Side-chain requirements of a nanobody modelled against Thermoflexus Mut7-C ubiquitin

The starting design was a 112-residue nanobody that sat against the helices, strand and loops of its target, Mut7-C ubiquitin from Thermoflexus, using all three complementarity-determining regions (CDRs) and part of its framework. All structures and binding effects described here were computed and would need testing by experiment.

Target sequence: MIEIHLYGDLRRYIGQEDPRQDAVALLPYRPGTTVAEALRDLGVPLEEARHIFINGLYDPEGMRRALREGDRIGVFPQNMTMPHIRLFAPRATREG

Starting nanobody: EVQLVESGGGLVQAGGSLRLSCVASGITFNTPLMAWYRQPPGNERDWVATIGPEGTTYADSVKGRFTVSRDNAKNTLYLQMNSLEPEDTATYYCWDYFRGIWGQGTLVTVSS

The predicted pose of the binder on its target:
């Protein structure tokens, strides 16, 4: 099971209009699926998704990352400003 | 208890059409975000289409041939499949993105 958490205006793609409630879609895990493919399957336009967090950590290459069983993905829209976001990137994503 | 039940599968010749149904039973008559998946024999389940509040999206392999719709009064999701090809042979499942549940599936066989 994969959790996709949508923030800001992206919440509209799963119908969660109450700002106090989390906008979460549950996806079946399928080996070889990337974050980008999961968003496409949900009907989220990739050009609206700017920042990807994987299990609470920012990943600047997150769109291309292959999903793993149990992943929690946070997706933030293009129109949301997040200064200093790279300070929270894990070293593993920088070193490969 | 909430259940999803697919029906409408069967044997059809290439170029033919079928309409699949997914009926949700239990306490909920409508969900805002649902999908169709399919599992070809011996393969993984593949995404086919999603219906949500902003519209529908389709896998490239079915776009223009398949249409998702729903009837809220009947608590039913539909998949209209036209111009069927042998590669569409699979067990078709509906998926509820909020509850994380599958239906039991309905088999579609497209003969050449």
């Amino acid at each position: 099971m994969i959790e996709i958490h949508l923030y800001g205006d992206l919440r509209r793609y799963i119908g969660q209009e109450d700002p106090r409630q989390d906008a979460v879609a549950l996806l079946p895990y399928r080996p070889g699926t990337t974050v980008a493919e999961a968003l496409r399957d949900l009907g989220v336009p990739l050009e609206e998704a700017r920042h990807i967090f994987i299990n609470g950590l920012y990943d600047p290459e997150g769109m291309r990352r292959a999903l793993r069983e149990g992943d929690r993905i946070g997706v933030f829209p293009q129109n949301m400003t997040m200064p200093h976001i790279r300070l929270f990137a894990p070293r593993a994503t920088r070193e490969g | 208890e909430v259940q999803l039940v697919e029906s409408g599968g069967g044997l059809v010749q290439a170029g033919g059409s079928l309409r699949l149904s997914c009926v949700a039973s239990g306490i909920t008559f409508n969900t805002p975000l649902m999908a169709w998946y399919r599992q070809p024999p011996g393969n993984e389940r593949d995404w086919v289409a999603t219906i949500g509040p902003e519209g529908t999206t389709y896998a490239d392999s079915v776009k223009g041939r398949f249409t998702v719709s729903r009837d809220n009064a009947k608590n039913t999701l539909y998949l209209q499949m036209n111009s069927l090809e042998p590669e569409d042979t699979a067990t078709y499942y509906c998926w509820d993105y909020f509850r994380g549940i599958w239906g039991q599936g309905t088999l579609v066989t497209v003969s050449s």

Residues are numbered sequentially along each chain, not by an antibody scheme. In CDR3, Trp95 lay against target Met1, Leu26, Leu27 and Pro28, and Tyr97 against target Ala25, Leu27 and Leu42. Both hydrogen-bonded to the backbone of target Leu26. In CDR2, Pro53 and Glu54 covered the target from Arg12 to Gly15, while Leu33 of CDR1 met target Ile14. Nanobody Trp47 and Thr50 hydrogen-bonded to the backbone of target Asp41, and nanobody Thr57 touched target Gly43. Framework Tyr37 and Trp102 rested on target Pro28, and framework Arg45 and Asp46 made polar contacts with target Arg30.

The first step, Tyr97 to Leu in CDR3, was strongly disfavored by the calculation. Tyrosine had covered target Ala25, Leu27 and Leu42, whereas the leucine variant could not be placed reliably. Hydrophobicity alone seemed insufficient here, and the starting design remained the running best.

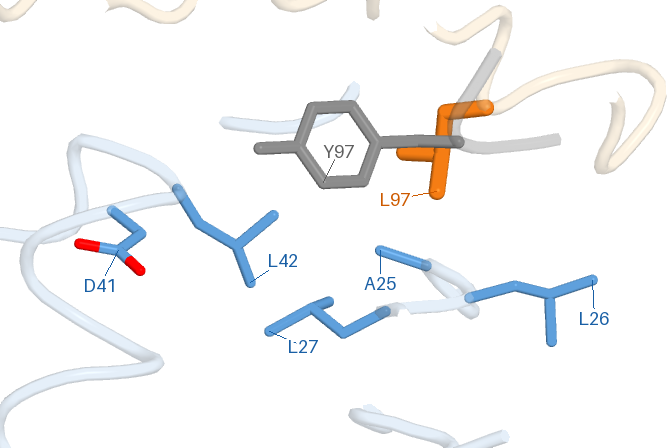
Tyr97 (gray) to Leu (orange), overlaid on the earlier pose, with target Ala25, Leu27 and Leu42 in blue. Throughout, dashed lines are the polar contacts of just the one model drawn; a bond that most other predictions lack is treated as absent in the text.

Changing Thr31 to Asn in CDR1 was predicted to improve binding, and the edit was kept. Neither residue held a steady target contact, suggesting an indirect effect. Nanobody Leu33 gained packing against target Leu42 and nanobody Tyr97 a hydrogen bond to the target Asp41 backbone, while nanobody Thr57 left target Gly43.

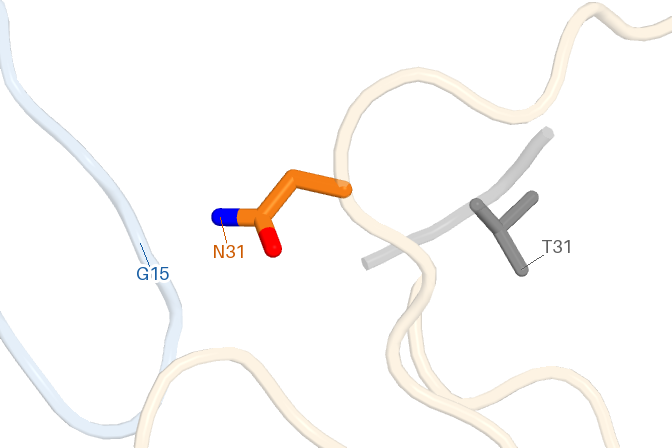
Thr31 to Asn near target Gly15, with the earlier binder overlaid on the new pose.

With Asn31 to Ser, predicted binding was reduced. Serine also lacked a lasting contact, and the contact changes of the previous step were reversed, so asparagine stayed.

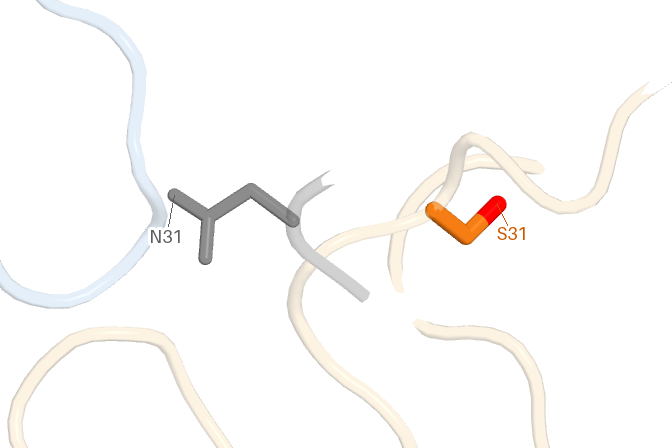
Asn31 to Ser, with the earlier binder overlaid on the new pose.

Pro53 to Ala in CDR2 gave much lower predicted affinity. Proline had fitted against target Tyr13, Ile14 and Gly15, but alanine only grazed target Arg12 and Gly15. Nanobody Trp47 and Tyr97 lost their hydrogen bonds to target Asp41, although nanobody Thr57 gained one. The ring probably supplied both packing surface and loop rigidity.

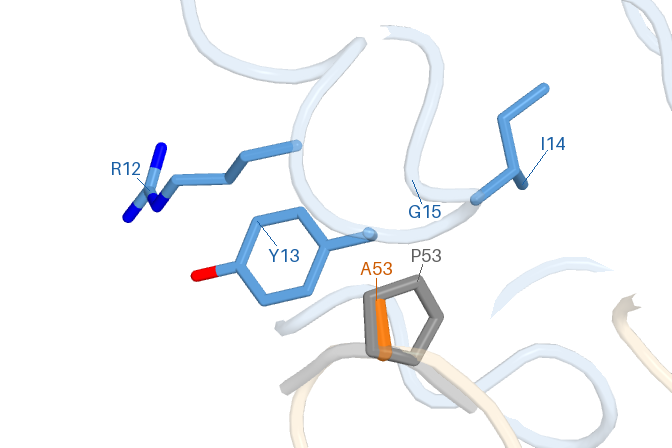
Pro53 to Ala beside target Arg12, Tyr13, Ile14 and Gly15.

The next step, Asn31 to Phe, was disfavored by the calculation. The aromatic ring found no stable partner on the target. Nanobody Leu33 parted from target Leu42, and the bonds from nanobody Trp47 and Tyr97 to target Asp41 disappeared.

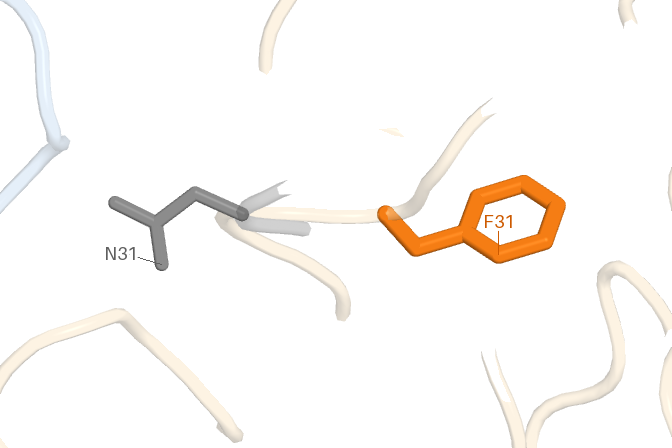
Asn31 to Phe, with the earlier binder overlaid on the new pose.

Glu54 to Lys in CDR2 raised predicted affinity and became part of the running best. Both side chains lay against target Arg12 and Tyr13, but glutamate had formed a salt bridge with that arginine, whereas lysine put a like charge beside it. This would ordinarily be a penalty, so the contacts did not explain the gain.

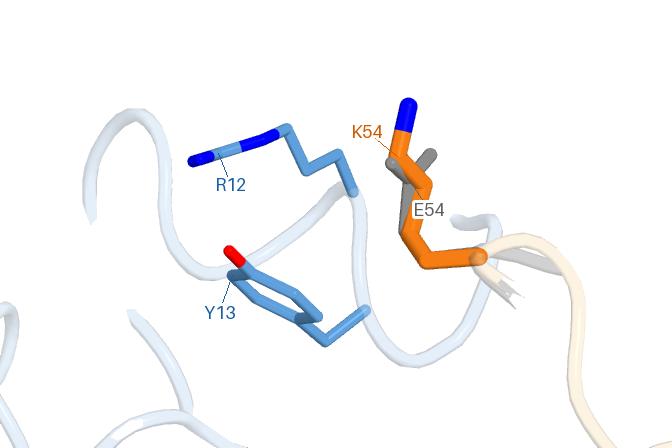
Glu54 to Lys beside target Arg12 and Tyr13.

Pro32 to Leu in CDR1 was predicted to impair binding severely. Although the proline had no persistent target contact, its replacement left no dependable model of the complex. Proline restricts the backbone and may have held CDR1 in a suitable shape.

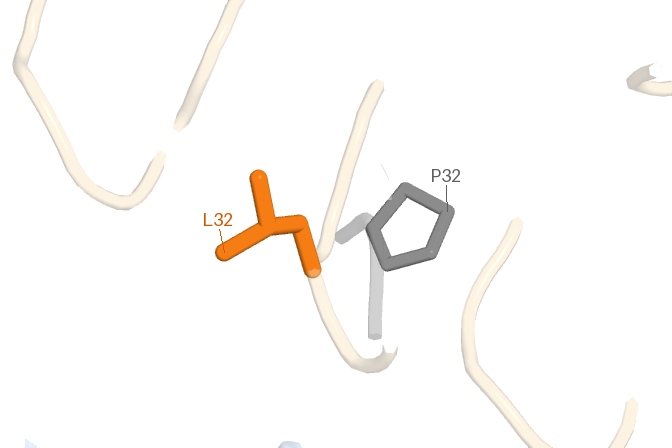
Pro32 to Leu, overlaid on the earlier pose.

Predicted binding was greatly reduced by Phe98 to Glu in CDR3. The ring had rested on target Ile14, and the variant had no well-defined placement. An acid may have been poorly accommodated next to that nonpolar side chain.

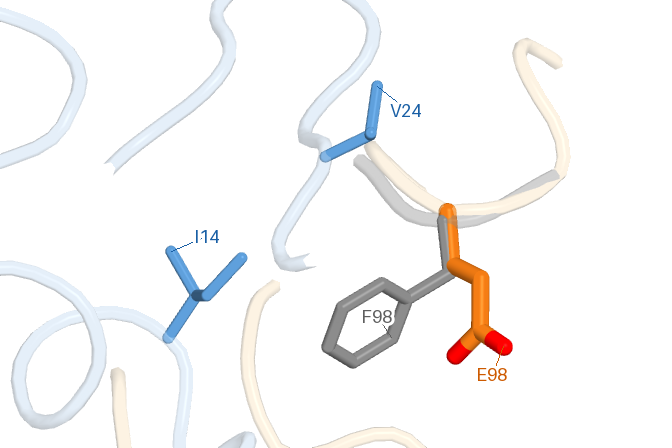
Phe98 to Glu, overlaid on the earlier pose, near target Ile14 and Val24.

The calculation strongly disfavored Tyr97 to Met. As with leucine, no reliable complex emerged, suggesting that a flexible nonpolar chain could not replace the broad ring on target Ala25, Leu27 and Leu42.

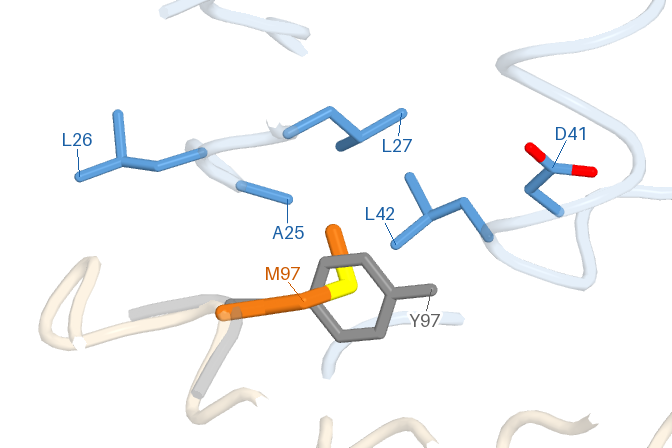
Tyr97 to Met, overlaid on the earlier pose, near target Ala25, Leu27 and Leu42.

For Tyr97 to Val, predicted affinity was far lower. The binding geometry was again uncertain, and the short, branched valine probably could not span the patch that tyrosine had covered.

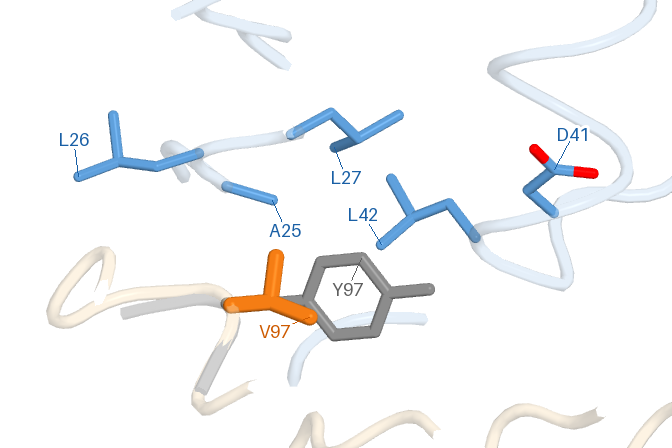
Tyr97 to Val, overlaid on the earlier pose, near target Ala25, Leu27 and Leu42.

Pro53 to Asp sharply reduced predicted binding. Packing across target Tyr13, Ile14 and Gly15 dwindled to a marginal contact with the glycine. Nanobody Leu33 also lost target Leu42, and nanobody Trp47 its bond to target Asp41. The resemblance to the alanine result pointed to loss of the proline more than to added charge.

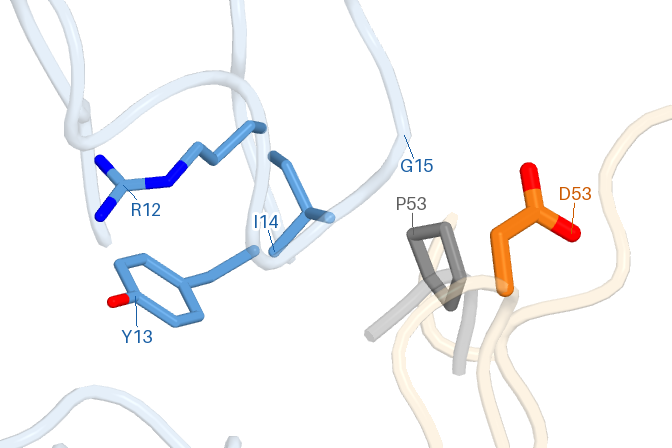
Pro53 to Asp beside target Arg12, Tyr13, Ile14 and Gly15.

Tyr97 to Arg was predicted to impair binding. Arginine preserved the main-chain hydrogen bond with target Leu26 but lost the nonpolar packing, and nanobody Trp47 no longer bonded to target Asp41. The penalty was smaller than for the earlier replacements, perhaps because arginine shares some of tyrosine's length and planarity.

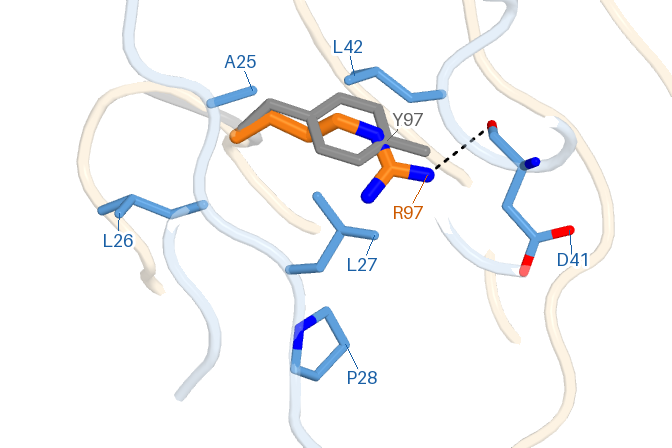
Tyr97 to Arg beside target Ala25, Leu26, Leu27 and Leu42.

Gly100 to Phe in CDR3 was heavily disfavored by the calculation. Glycine had only brushed target Met1 and Leu26, and the variant could not be positioned with confidence. The site may have lacked room, or the loop may have needed glycine's backbone freedom.

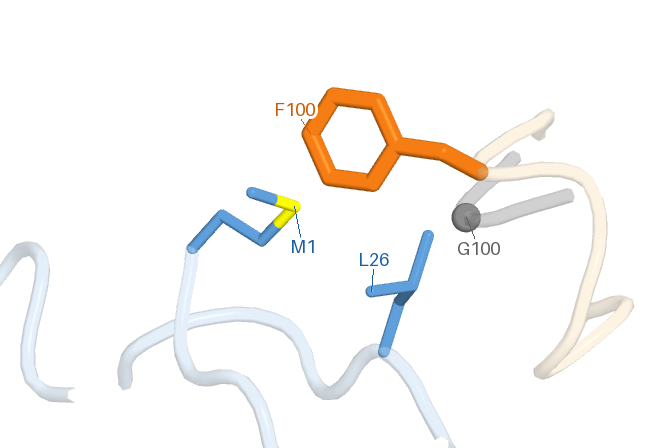
Gly100 to Phe near target Met1 and Leu26.

With Tyr97 to Gly, predicted affinity fell steeply. The main-chain bond to target Leu26 survived, but the side-chain packing vanished, as did hydrogen bonds from nanobody Arg45 and Trp47 to target Arg30 and Asp41, respectively. A new contact between nanobody Leu33 and target Ala25 evidently did not compensate.

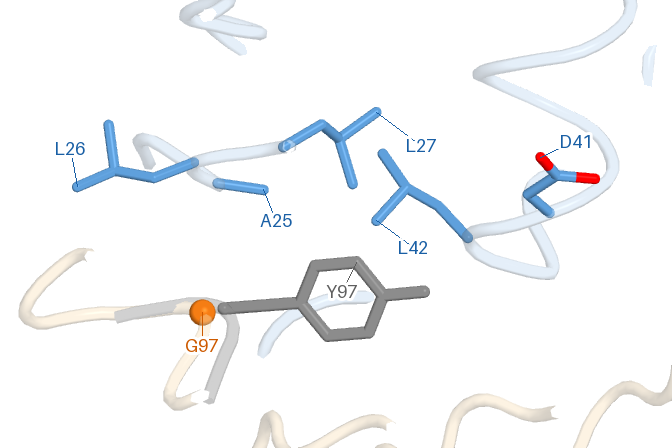
Tyr97 to Gly beside target Ala25, Leu26, Leu27 and Leu42.

Phe98 to Arg was favored by the calculation and joined Asn31 and Lys54 in the running best. Packing against target Ile14 gave way to a hydrogen bond with its backbone. Arginine can donate such a bond to a carbonyl oxygen, whereas a glutamate side chain normally cannot, which may explain their opposite outcomes.

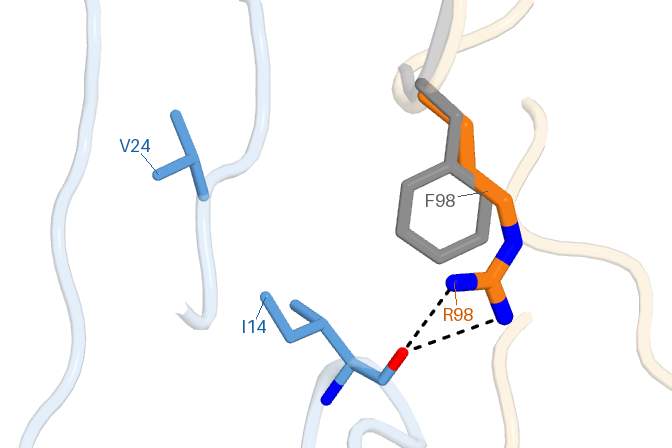
Phe98 to Arg near target Ile14 and Val24.

Changing Gly100 to Pro greatly reduced predicted binding. Proline made fuller contact with target Met1 and Leu26, but nanobody Trp95 lost its packing on that leucine. As with phenylalanine, added bulk or backbone restraint may have disturbed CDR3.

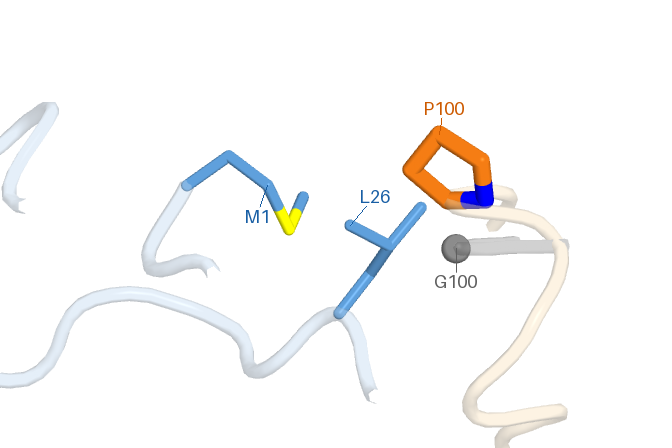
Gly100 to Pro near target Met1 and Leu26.

Leu33 to Pro in CDR1 left predicted binding essentially unchanged. Both residues lay against target Ile14, so a smaller nonpolar side chain appeared sufficient. The running best retained leucine.

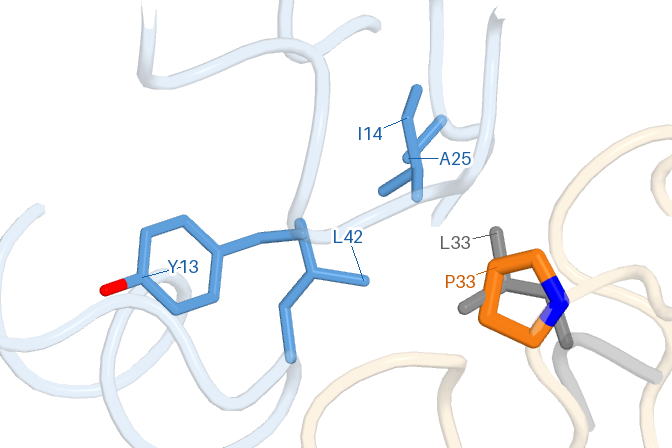
Leu33 to Pro near target Tyr13, Ile14, Ala25 and Leu42.

Returning Asn31 to Thr made little difference to predicted affinity, and asparagine was retained. It had only skimmed target Gly15, while threonine made no lasting contact. Its earlier advantage may therefore have depended on the surrounding sequence, which had since changed.

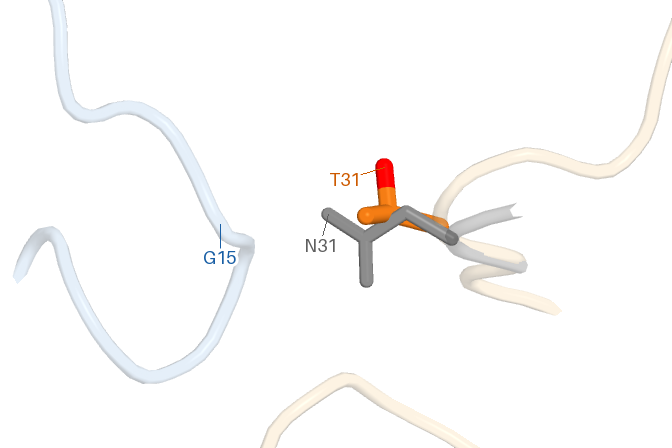
Asn31 to Thr near target Gly15.

Leu33 to Asp was predicted to impair binding greatly. Leucine had covered target Ile14, whereas aspartate yielded no trustworthy arrangement of the complex. Given the tolerance of proline, the likely cause was the cost of burying a charge against nonpolar surface.

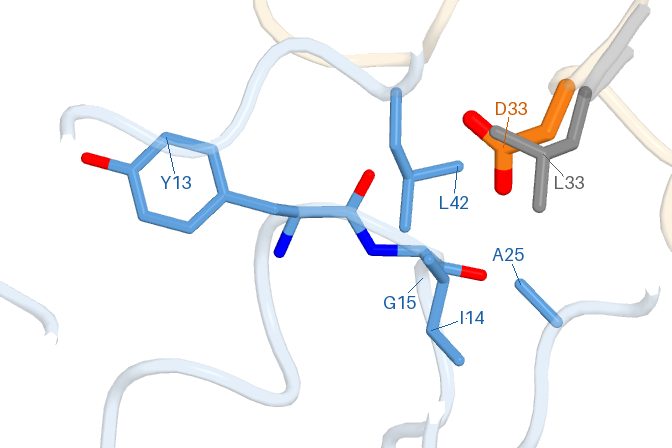
Leu33 to Asp, overlaid on the earlier pose, near target Tyr13, Ile14 and Leu42.

The best design overall carried Thr31 to Asn, Glu54 to Lys and Phe98 to Arg. Its interface was modelled with confidence, and its predicted binding was much improved over the start.

Final nanobody: EVQLVESGGGLVQAGGSLRLSCVASGITFNNPLMAWYRQPPGNERDWVATIGPKGTTYADSVKGRFTVSRDNAKNTLYLQMNSLEPEDTATYYCWDYRRGIWGQGTLVTVSS

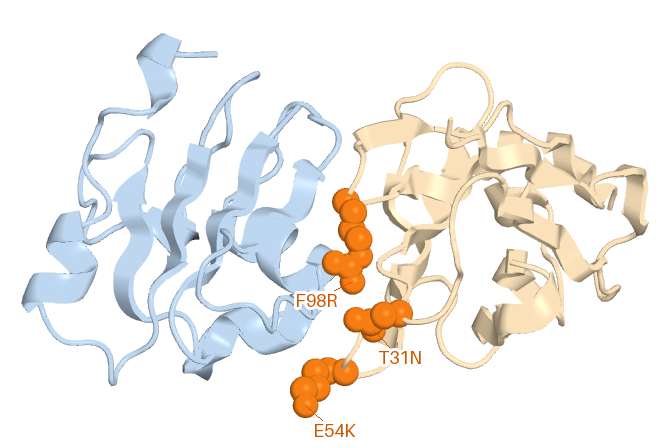
The final complex, with the target pale blue, the nanobody pale orange and its edited side chains Asn31, Lys54 and Arg98 as orange spheres.

Taken together, the predictions favored a binder that covered the target's nonpolar surface while hydrogen-bonding to its backbone. On the nanobody, they preferred tyrosine at 97 against target Leu27 and Leu42, proline at 53 against target Tyr13 to Gly15, and a nonpolar residue at 33 against target Ile14, with arginine at 98 bonding to that isoleucine's backbone. Nanobody Tyr37, Trp95 and Trp102 around target Pro28, and nanobody Trp47 and Thr50 at target Asp41, also formed the interface but were never varied. Lysine was preferred to glutamate at nanobody position 54, while asparagine and threonine ultimately served about equally at 31. The calculation disfavored acids at nanobody positions 33, 53 and 98, and every tested replacement of Pro32, Pro53, Tyr97 or Gly100, suggesting that residues which shape the loops deserve as much care as those that cover the target.